# Designing a minibinder against lactoylglutathione lyase

A tryptophan on a surface loop is the landmark of this site on lactoylglutathione lyase. Nearby, strands present a phenylalanine and a tyrosine, and charged residues lie around them.

Target sequence: MLLRLEHANITVTDVDAAKRFLKIAFPEFKVRGSGTTENEEYTKRWEHFGTDERYLALEMLDPPGATDRKPYRDPGVNHIGFVVGDLPALRDRLMAAGYWAGDLREEGEGPARLRSYIFDDLGMEWEFVQYLTEDVEKMNVYEP

Starting binder, 77 residues: MPRLSRAEQFAKLDEARRRFPGRVVSLLRQVERLDYGDPDAASSAPSDETLEEAAAALGLADIGGLFDLLREYRAAQ

Backbone model:
């Protein structure tokens, strides 16, 4: 049994906008399941979006909740990171679709990895890393 | 590029938001992090070259002018 991060559950203002971004980044992503639930205050739409083994559990509320969290200042999630096989190609797909990819950063000896941060249309920050080595010690170095 | 009024700059940002919403969101987020003094704001920032190109497209002389415009744009939203 392998320990892995199977999913993160996040509330977004627009599940379809989040899916659009993620589908361009990961063409293999699909809806695993979806539904609605409700109480006296709101209706929740949820979708599990990803692969058979790893996914985002996306939710949105109607009416929407508060959206005033300050990233990197207020407690909460600041970004979600993925390891990807071809970061330049992922960046190109997103830029062609109109998103703005952060600089392609080279880090570590060789370099050991490429890194880029990209915002979706909702203001969620995503991080993508491509390792250029199979050497775990080099992967784990935080200095050049 | 010719000089642009503030209204023209806002109109360009509105158009960019429709066509390239992620680009505008990225810039607004960057300004927000700088405004609350995040010491690590540069870690996900666009390059100076990218910011200079955006400033020039809006008829602004430099990145500082771009950030001032973005602060005003955010406040008007």
């Amino acid at each position: 049994m392998l320990l892995r991060l199977e999913h993160a559950n996040i509330t977004v203002t627009d599940v379809d906008a989040a899916k659009r971004f993620l589908k361009i980044a990961f063409p293999e992503f699909k809806v695993r399941g979806s539904g609605t639930t409700e109480n006296e205050e709101y209706t929740k739409r949820w979708e599990h979006f990803g692969t058979d083994e790893r996914y985002l559990a996306l939710e949105m509320l109607d009416p929407p909740g508060a959206t005033d969290r300050k990233p990197y200042r207020d407690p909460g999630v600041n970004h979600i990171g993925f390891v990807v096989g071809d970061l330049p190609a992922l960046r190109d797909r997103l830029m062609a679709a109109g998103y703005w990819a952060g600089d392609l950063r080279e880090e570590g000896e060789g370099p050991a990895r490429l890194r880029s941060y990209i915002f979706d249309d909702l203001g969620m920050e995503w991080e993508f890393v491509q390792y250029l080595t199979e050497d775990v010690e080099k992967m784990n170095v935080y200095e050049p | 590029m010719p000089r642009l009024s503030r209204a023209e700059q806002f109109a360009k940002l509105d158009e960019a938001r429709r066509r390239f919403p992620g680009r505008v969101v990225s810039l607004l987020r960057q300004v927000e992090r700088l405004d609350y003094g995040d010491p690590d704001a540069a870690s996900s920032a666009p390059s100076d070259e990218t910011l200079e190109e955006a400033a020039a497209a809006l008829g602004l002389a430099d990145i500082g002018g771009l950030f001032d415009l973005l602060r005003e744009y955010r406040a008007a939203q």

All structures and binding outcomes here were computed, and none has been checked by experiment.

The binder's second helix initially ran past the target's W100, F119 and D121 to its K70–R73 loop, while binder residues 43–50 met R105, Y117, E125 and W100. Each variant was built on the working design, meaning the best so far, and compared with it. Edits always refer to the binder.

## Y36W and S43R

With Y36W and S43R, the complex was predicted to be much more stable. W36 kept the tyrosine's packing against the target's K70 and R73 but lost its hydrogen bond to the P71 backbone. On the third helix, S43 had bonded through its backbone to the target's R105, whereas the longer R43 hydrogen-bonded to Y72 and lay against Y117. That reach toward two aromatic residues plausibly helped, though neither edit was tried alone. Both were carried forward.

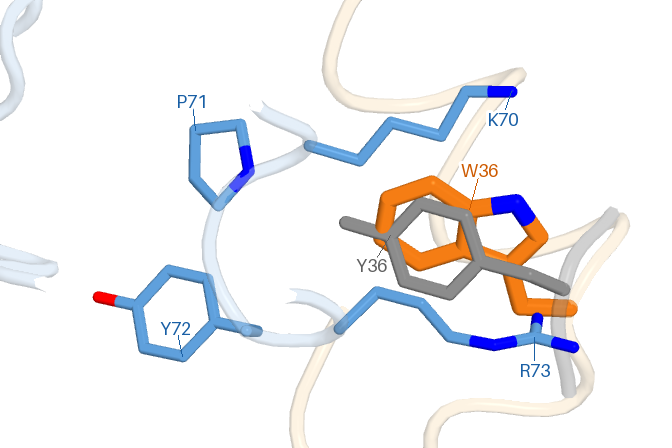
Y36W beside the target's K70–R73, with the old side chain gray, the new one orange and target residues blue. These views use one predicted model apiece and draw its polar contacts as dashes; some don't hold up in repeat predictions, and the text doesn't count them.

## L27M and W36D

Predicted affinity after L27M and W36D fell below that of the working design. M27 touched the target's W100, as leucine had. D36 formed a salt bridge with the target's R73 but gave up the packing on K70, so an exposed charge pair may have been poor compensation for a large side chain. Neither edit was kept.

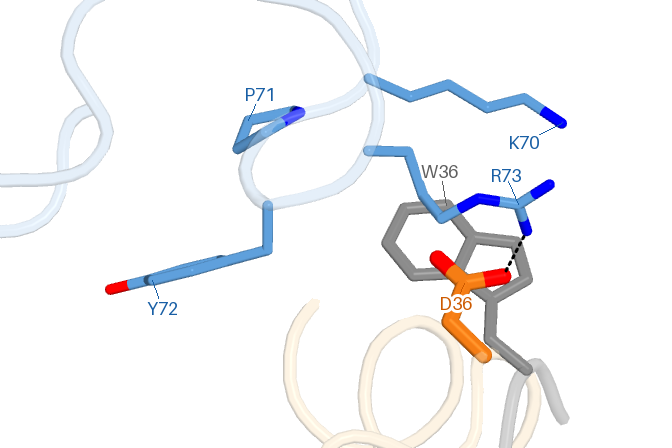
W36D beside the target's K70, P71, Y72 and R73.

## F20Y and R23K

F20Y with R23K was likely a major setback. The ring at loop position 20 still rested on the target's G98. K23 retained arginine's packing on G98 and W100 but lost its hydrogen bond to the G98 backbone. This hinted that arginine's bonding geometry mattered beyond its charge, although the added hydroxyl at 20 could also have cost something.

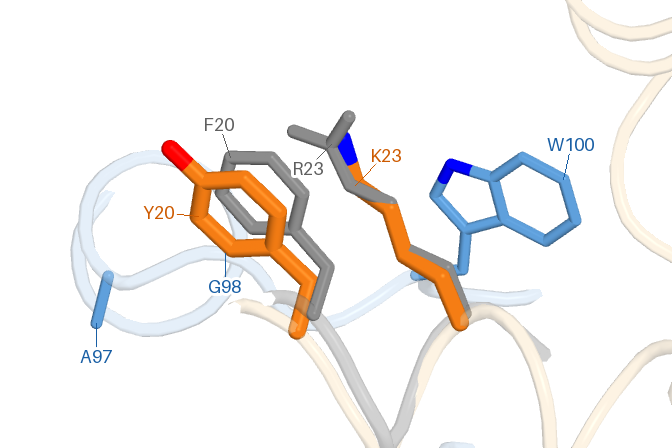
R23K and F20Y near the target's A97, G98 and W100.

## P46I and S47T

The P46I and S47T variant seemed to have lower affinity in the model. In this binder loop, residue 46 moved from the target's W100 to F119, and residue 47 traded a faint touch on D103 for packing on G102. New contacts appeared, including a backbone hydrogen bond from binder A45 to G102, but binder S44 lost its bond to the target's E125. Proline may have held the loop in a more useful shape.

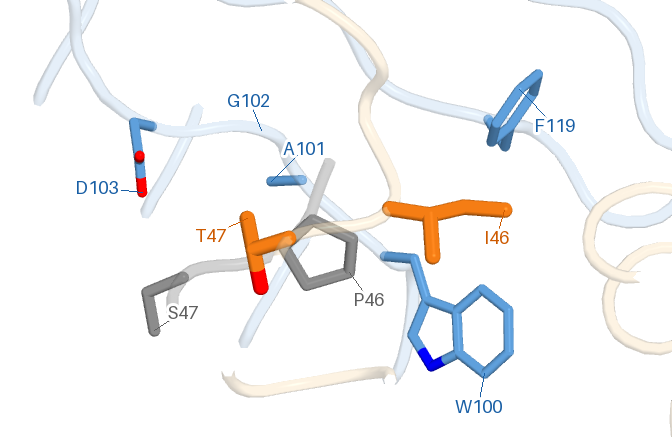
P46I and S47T with the target's W100–D103 and F119.

## R23M and L27E

Assuming the binder acquired R23M and L27E, the complex was expected to be far less stable. No reliable binding pose emerged. Methionine cannot donate arginine's hydrogen bond to the target's G98, and glutamate would put a charge where leucine had covered W100. Either could have been damaging.

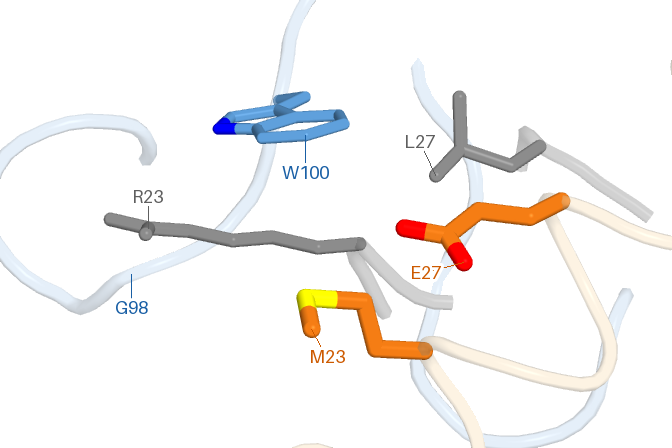
R23M and L27E laid onto the earlier design's pose, near the target's G98 and W100.

## R33I and T50I

After R33I and T50I, computed affinity stood below the working design's. I33 still contacted the target's Y72, and I50, on the fourth helix, still contacted W100. Arginine's salt bridge to the target's E125 was gone, however, a plausible cost despite a new hydrogen bond from binder R29 to the G123 backbone.

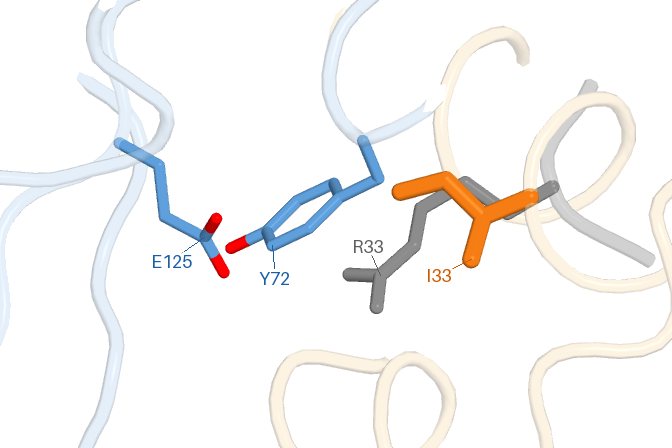
R33I beside the target's Y72 and E125.

## F20N and T50M

F20N plus T50M was predicted to be a large step backward. The model could not place this binder with confidence. Asparagine removed the ring that had covered the target's G98, and methionine put a longer chain beside W100, but without a pose the cause remained uncertain.

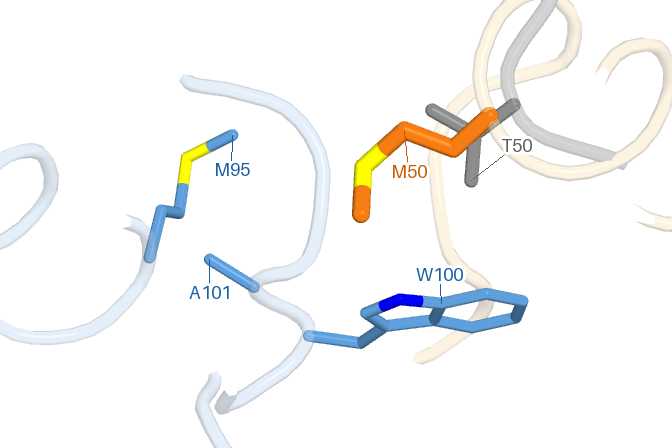
T50M near the target's M95, W100 and A101.

## R29Y and S44W

With R29Y and S44W, modeled affinity appeared lower. Y29 added the target's Y72 to arginine's contacts with P71 and F119. W44 lay against Y117, giving up serine's contact with F119 and hydrogen bond to E125. Binder R43 also came close to the target's like-charged R105. These costs may have outweighed the aromatic packing and a new salt bridge from binder E32 to K70.

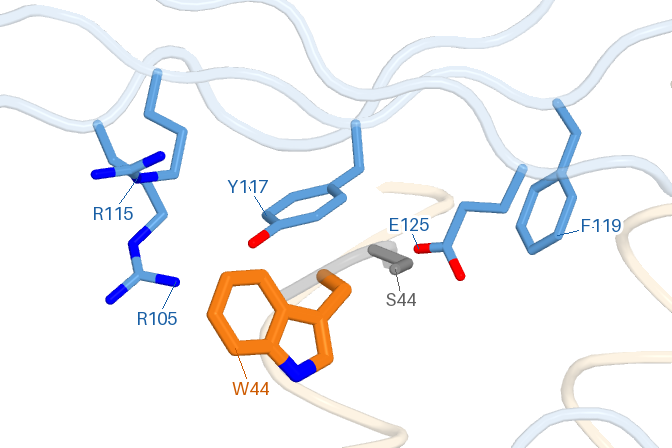
S44W among the target's R105, R115, Y117, F119 and E125.

## V25N and S47Y

Given V25N and S47Y, the predicted complex was much less stable. It had no dependable pose. V25 had only grazed the target's F119, D120 and G123, and S47 had grazed D103, so the old contacts did not explain a loss this large.

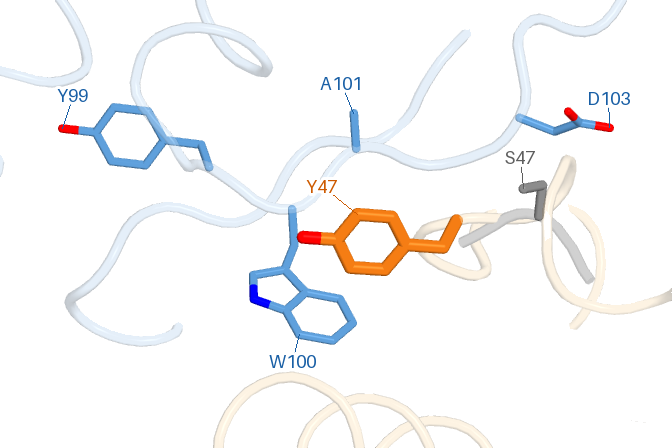
S47Y near the target's Y99, W100, A101 and D103.

## R29F and P46L

Expected affinity after R29F and P46L dropped below that of the working design. Like tyrosine before it, F29 touched the target's P71, Y72 and F119, while L46 kept proline's contact with W100. The contacts offered no clear explanation, but both aromatic substitutions at 29 and both replacements of P46 had now appeared in weaker variants.

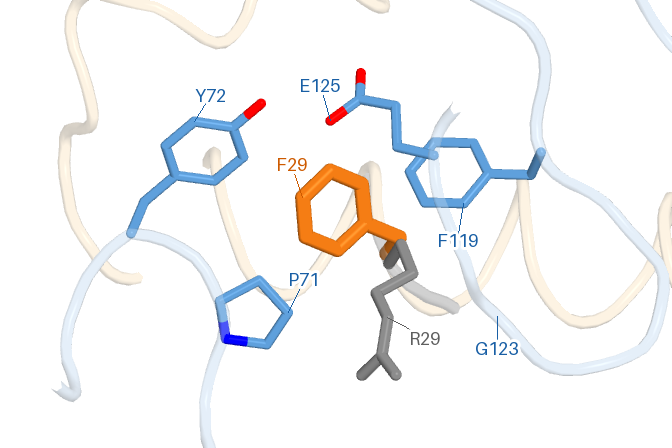
R29F among the target's P71, Y72, F119, G123 and E125.

## P21V and G22R

P21V with G22R was likely a severe setback. No convincing pose was found. At the start of the second helix, P21 had packed against the target's D121 and the G22 backbone had hydrogen-bonded to it. Such a close approach may need proline's rigidity, glycine's small size, or both.

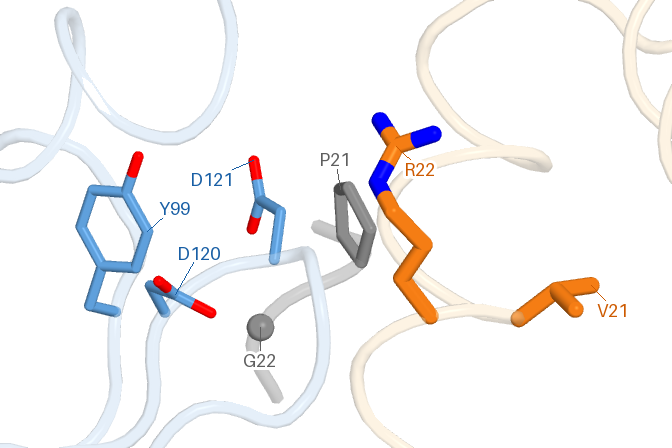
G22R and P21V laid onto the earlier design's pose, near the target's Y99, D120 and D121.

## R23H and V25A

The R23H and V25A variant's predicted affinity was far lower. Its placement on the target was also uncertain. Histidine probably lacked the reach to bond to the target's G98 while covering W100, and alanine trimmed an already light contact. Every replacement of R23 had fared badly, though always alongside another edit.

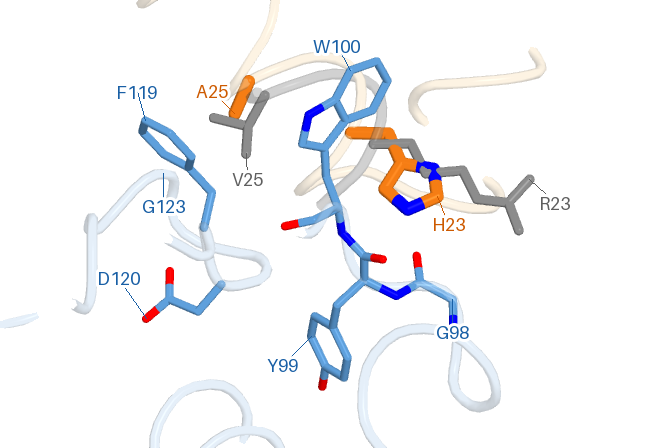
R23H and V25A near the target's G98–W100, F119, D120 and G123.

## R29I and Q30I

Once the binder acquired R29I and Q30I, the complex was computed to be much more stable. I29 left the target's P71 and packed on F119 and G123. Q30 had made no consistent contact, but I30 also settled against F119, and binder E32 gained packing and a salt bridge with K70. Compact hydrophobic side chains plausibly fitted around the phenylalanine better than arginine or the rings tried at 29. Both edits joined the working design.

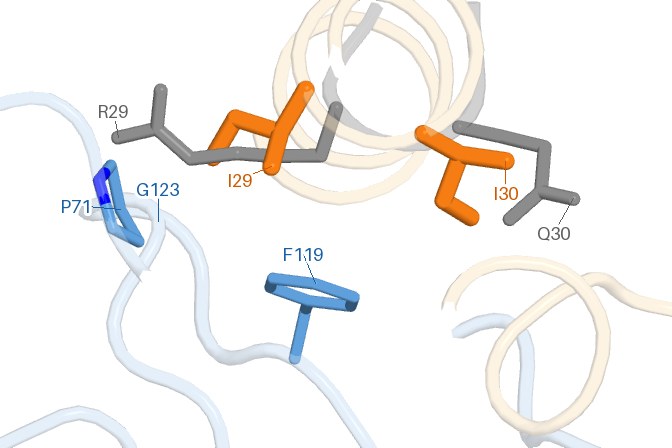
R29I and Q30I beside the target's P71, F119 and G123.

## V25I and A54L

Predicted affinity after V25I and A54L stayed about level with the working design's. Valine's packing on the target's G123 became a glancing contact with D121 and G123, and L54 brushed W100 as lightly as alanine had. Binder R43 gained bonds to H79 and E125, with no evident net benefit. The edits were not kept.

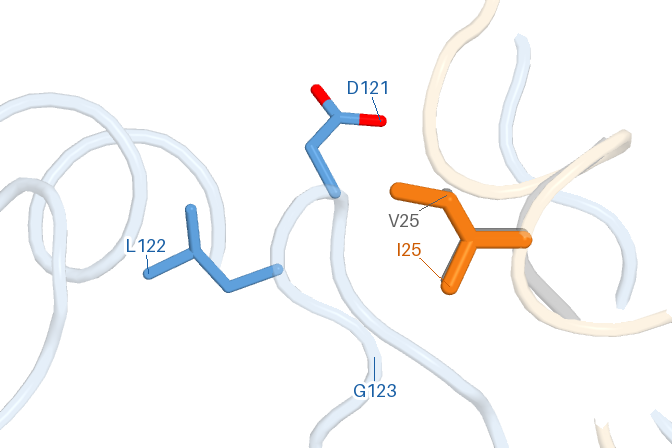
V25I beside the target's D121, L122 and G123.

## I30D and A45L

I30D with A45L was likely a wash. D30 largely withdrew from the target's F119, L45 skimmed A101–D103 as alanine had, and binder S44 lost its bond to E125. This tolerance suggested that I29 mattered more than I30, unless L45 concealed a loss. The working design stayed unchanged.

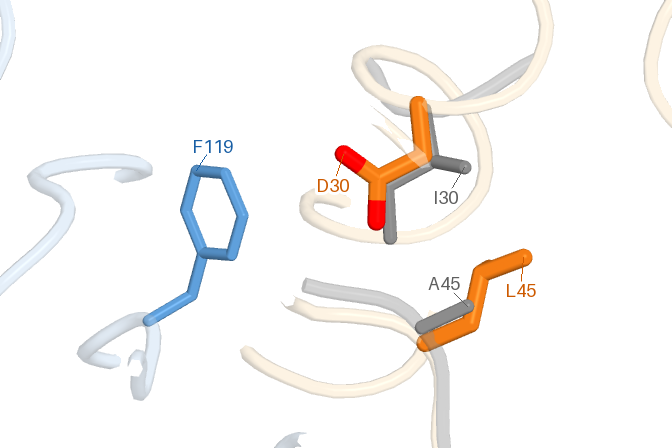
A45L and I30D, shown with the target's F119.

## L27M and W36R

The L27M and W36R variant seemed to have higher affinity in the model. M27 preserved the packing on the target's W100. R36 lost the contact with K70 but stayed against R73 and hydrogen-bonded to the backbones of P71 and Y72. Arginine can reach backbone carbonyls, which may explain why it suited even a positively charged loop. L27M had also accompanied the weaker W36D variant, pointing to position 36 as the difference, although the backgrounds differed. Both edits were carried forward.

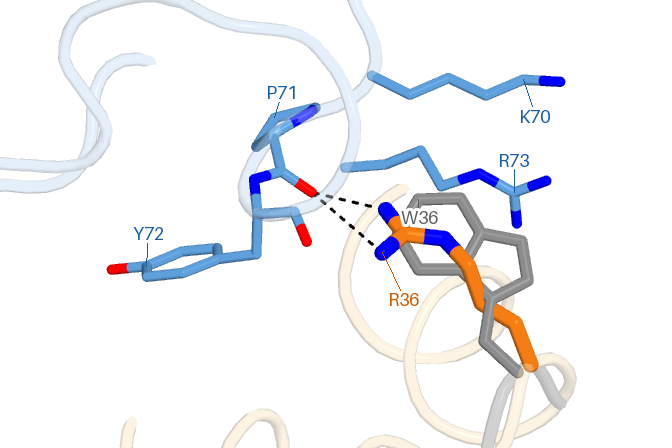
W36R beside the target's K70, P71, Y72 and R73.

## R43S and T50S

With R43S and T50S, the complex was expected to be less stable. Restoring serine at 43 removed the hydrogen bond to the target's Y72 and the salt bridge to E125, leaving only faint contact with R105 and Y117. S50 still touched W100, making the lost arginine the likelier cause. Neither edit was kept.

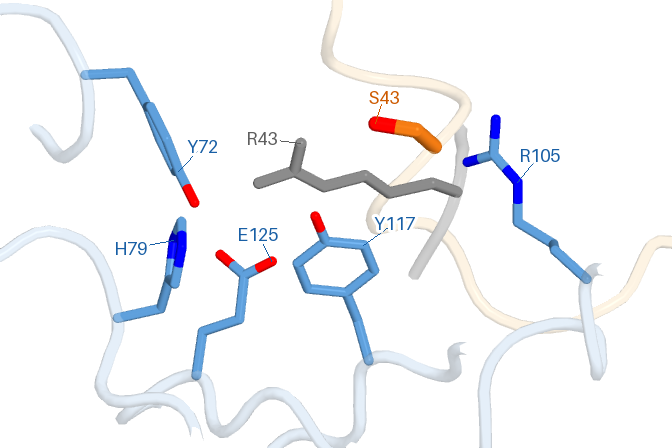
R43S among the target's Y72, H79, R105, Y117 and E125.

## What the target wants from a binder

The best design overall carried L27M, R29I, Q30I, Y36R and S43R. It had a confidently modeled interface and was predicted to bind far better than the starting binder.

Final sequence: MPRLSRAEQFAKLDEARRRFPGRVVSMLIIVERLDRGDPDAARSAPSDETLEEAAAALGLADIGGLFDLLREYRAAQ

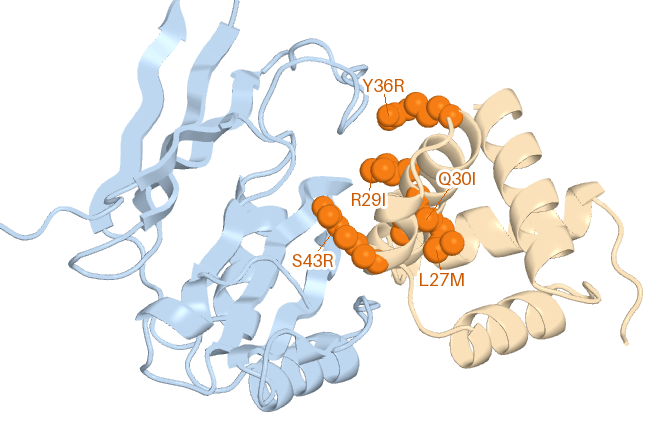
The final complex, with the target pale blue, the binder pale orange and side chains that differ from the start as orange spheres.

The predictions favored a snug, largely nonpolar cover for the target's W100, supplied by binder M27, P46, T50 and A54, with R23 also bonding to the G98 backbone. Beside the target's F119, they favored a compact hydrophobic residue at binder position 29, while position 30 appeared more forgiving.

At the polar edge, they favored long hydrogen-bond donors: binder R36 for the target's P71–Y72 backbone, and R43 for Y72, Y117 and E125. Binder R33 against Y72 and a small S44 near E125 also looked worth keeping.

Since edits came in pairs, the warnings apply less firmly to any single position. The predictions argued most strongly against disturbing binder F20–R23, which met the target's G98, W100 and D121. They also disfavored acids at 27 or 36, aromatic rings at 29, replacing P46, and added bulk at 44, 47 or 50.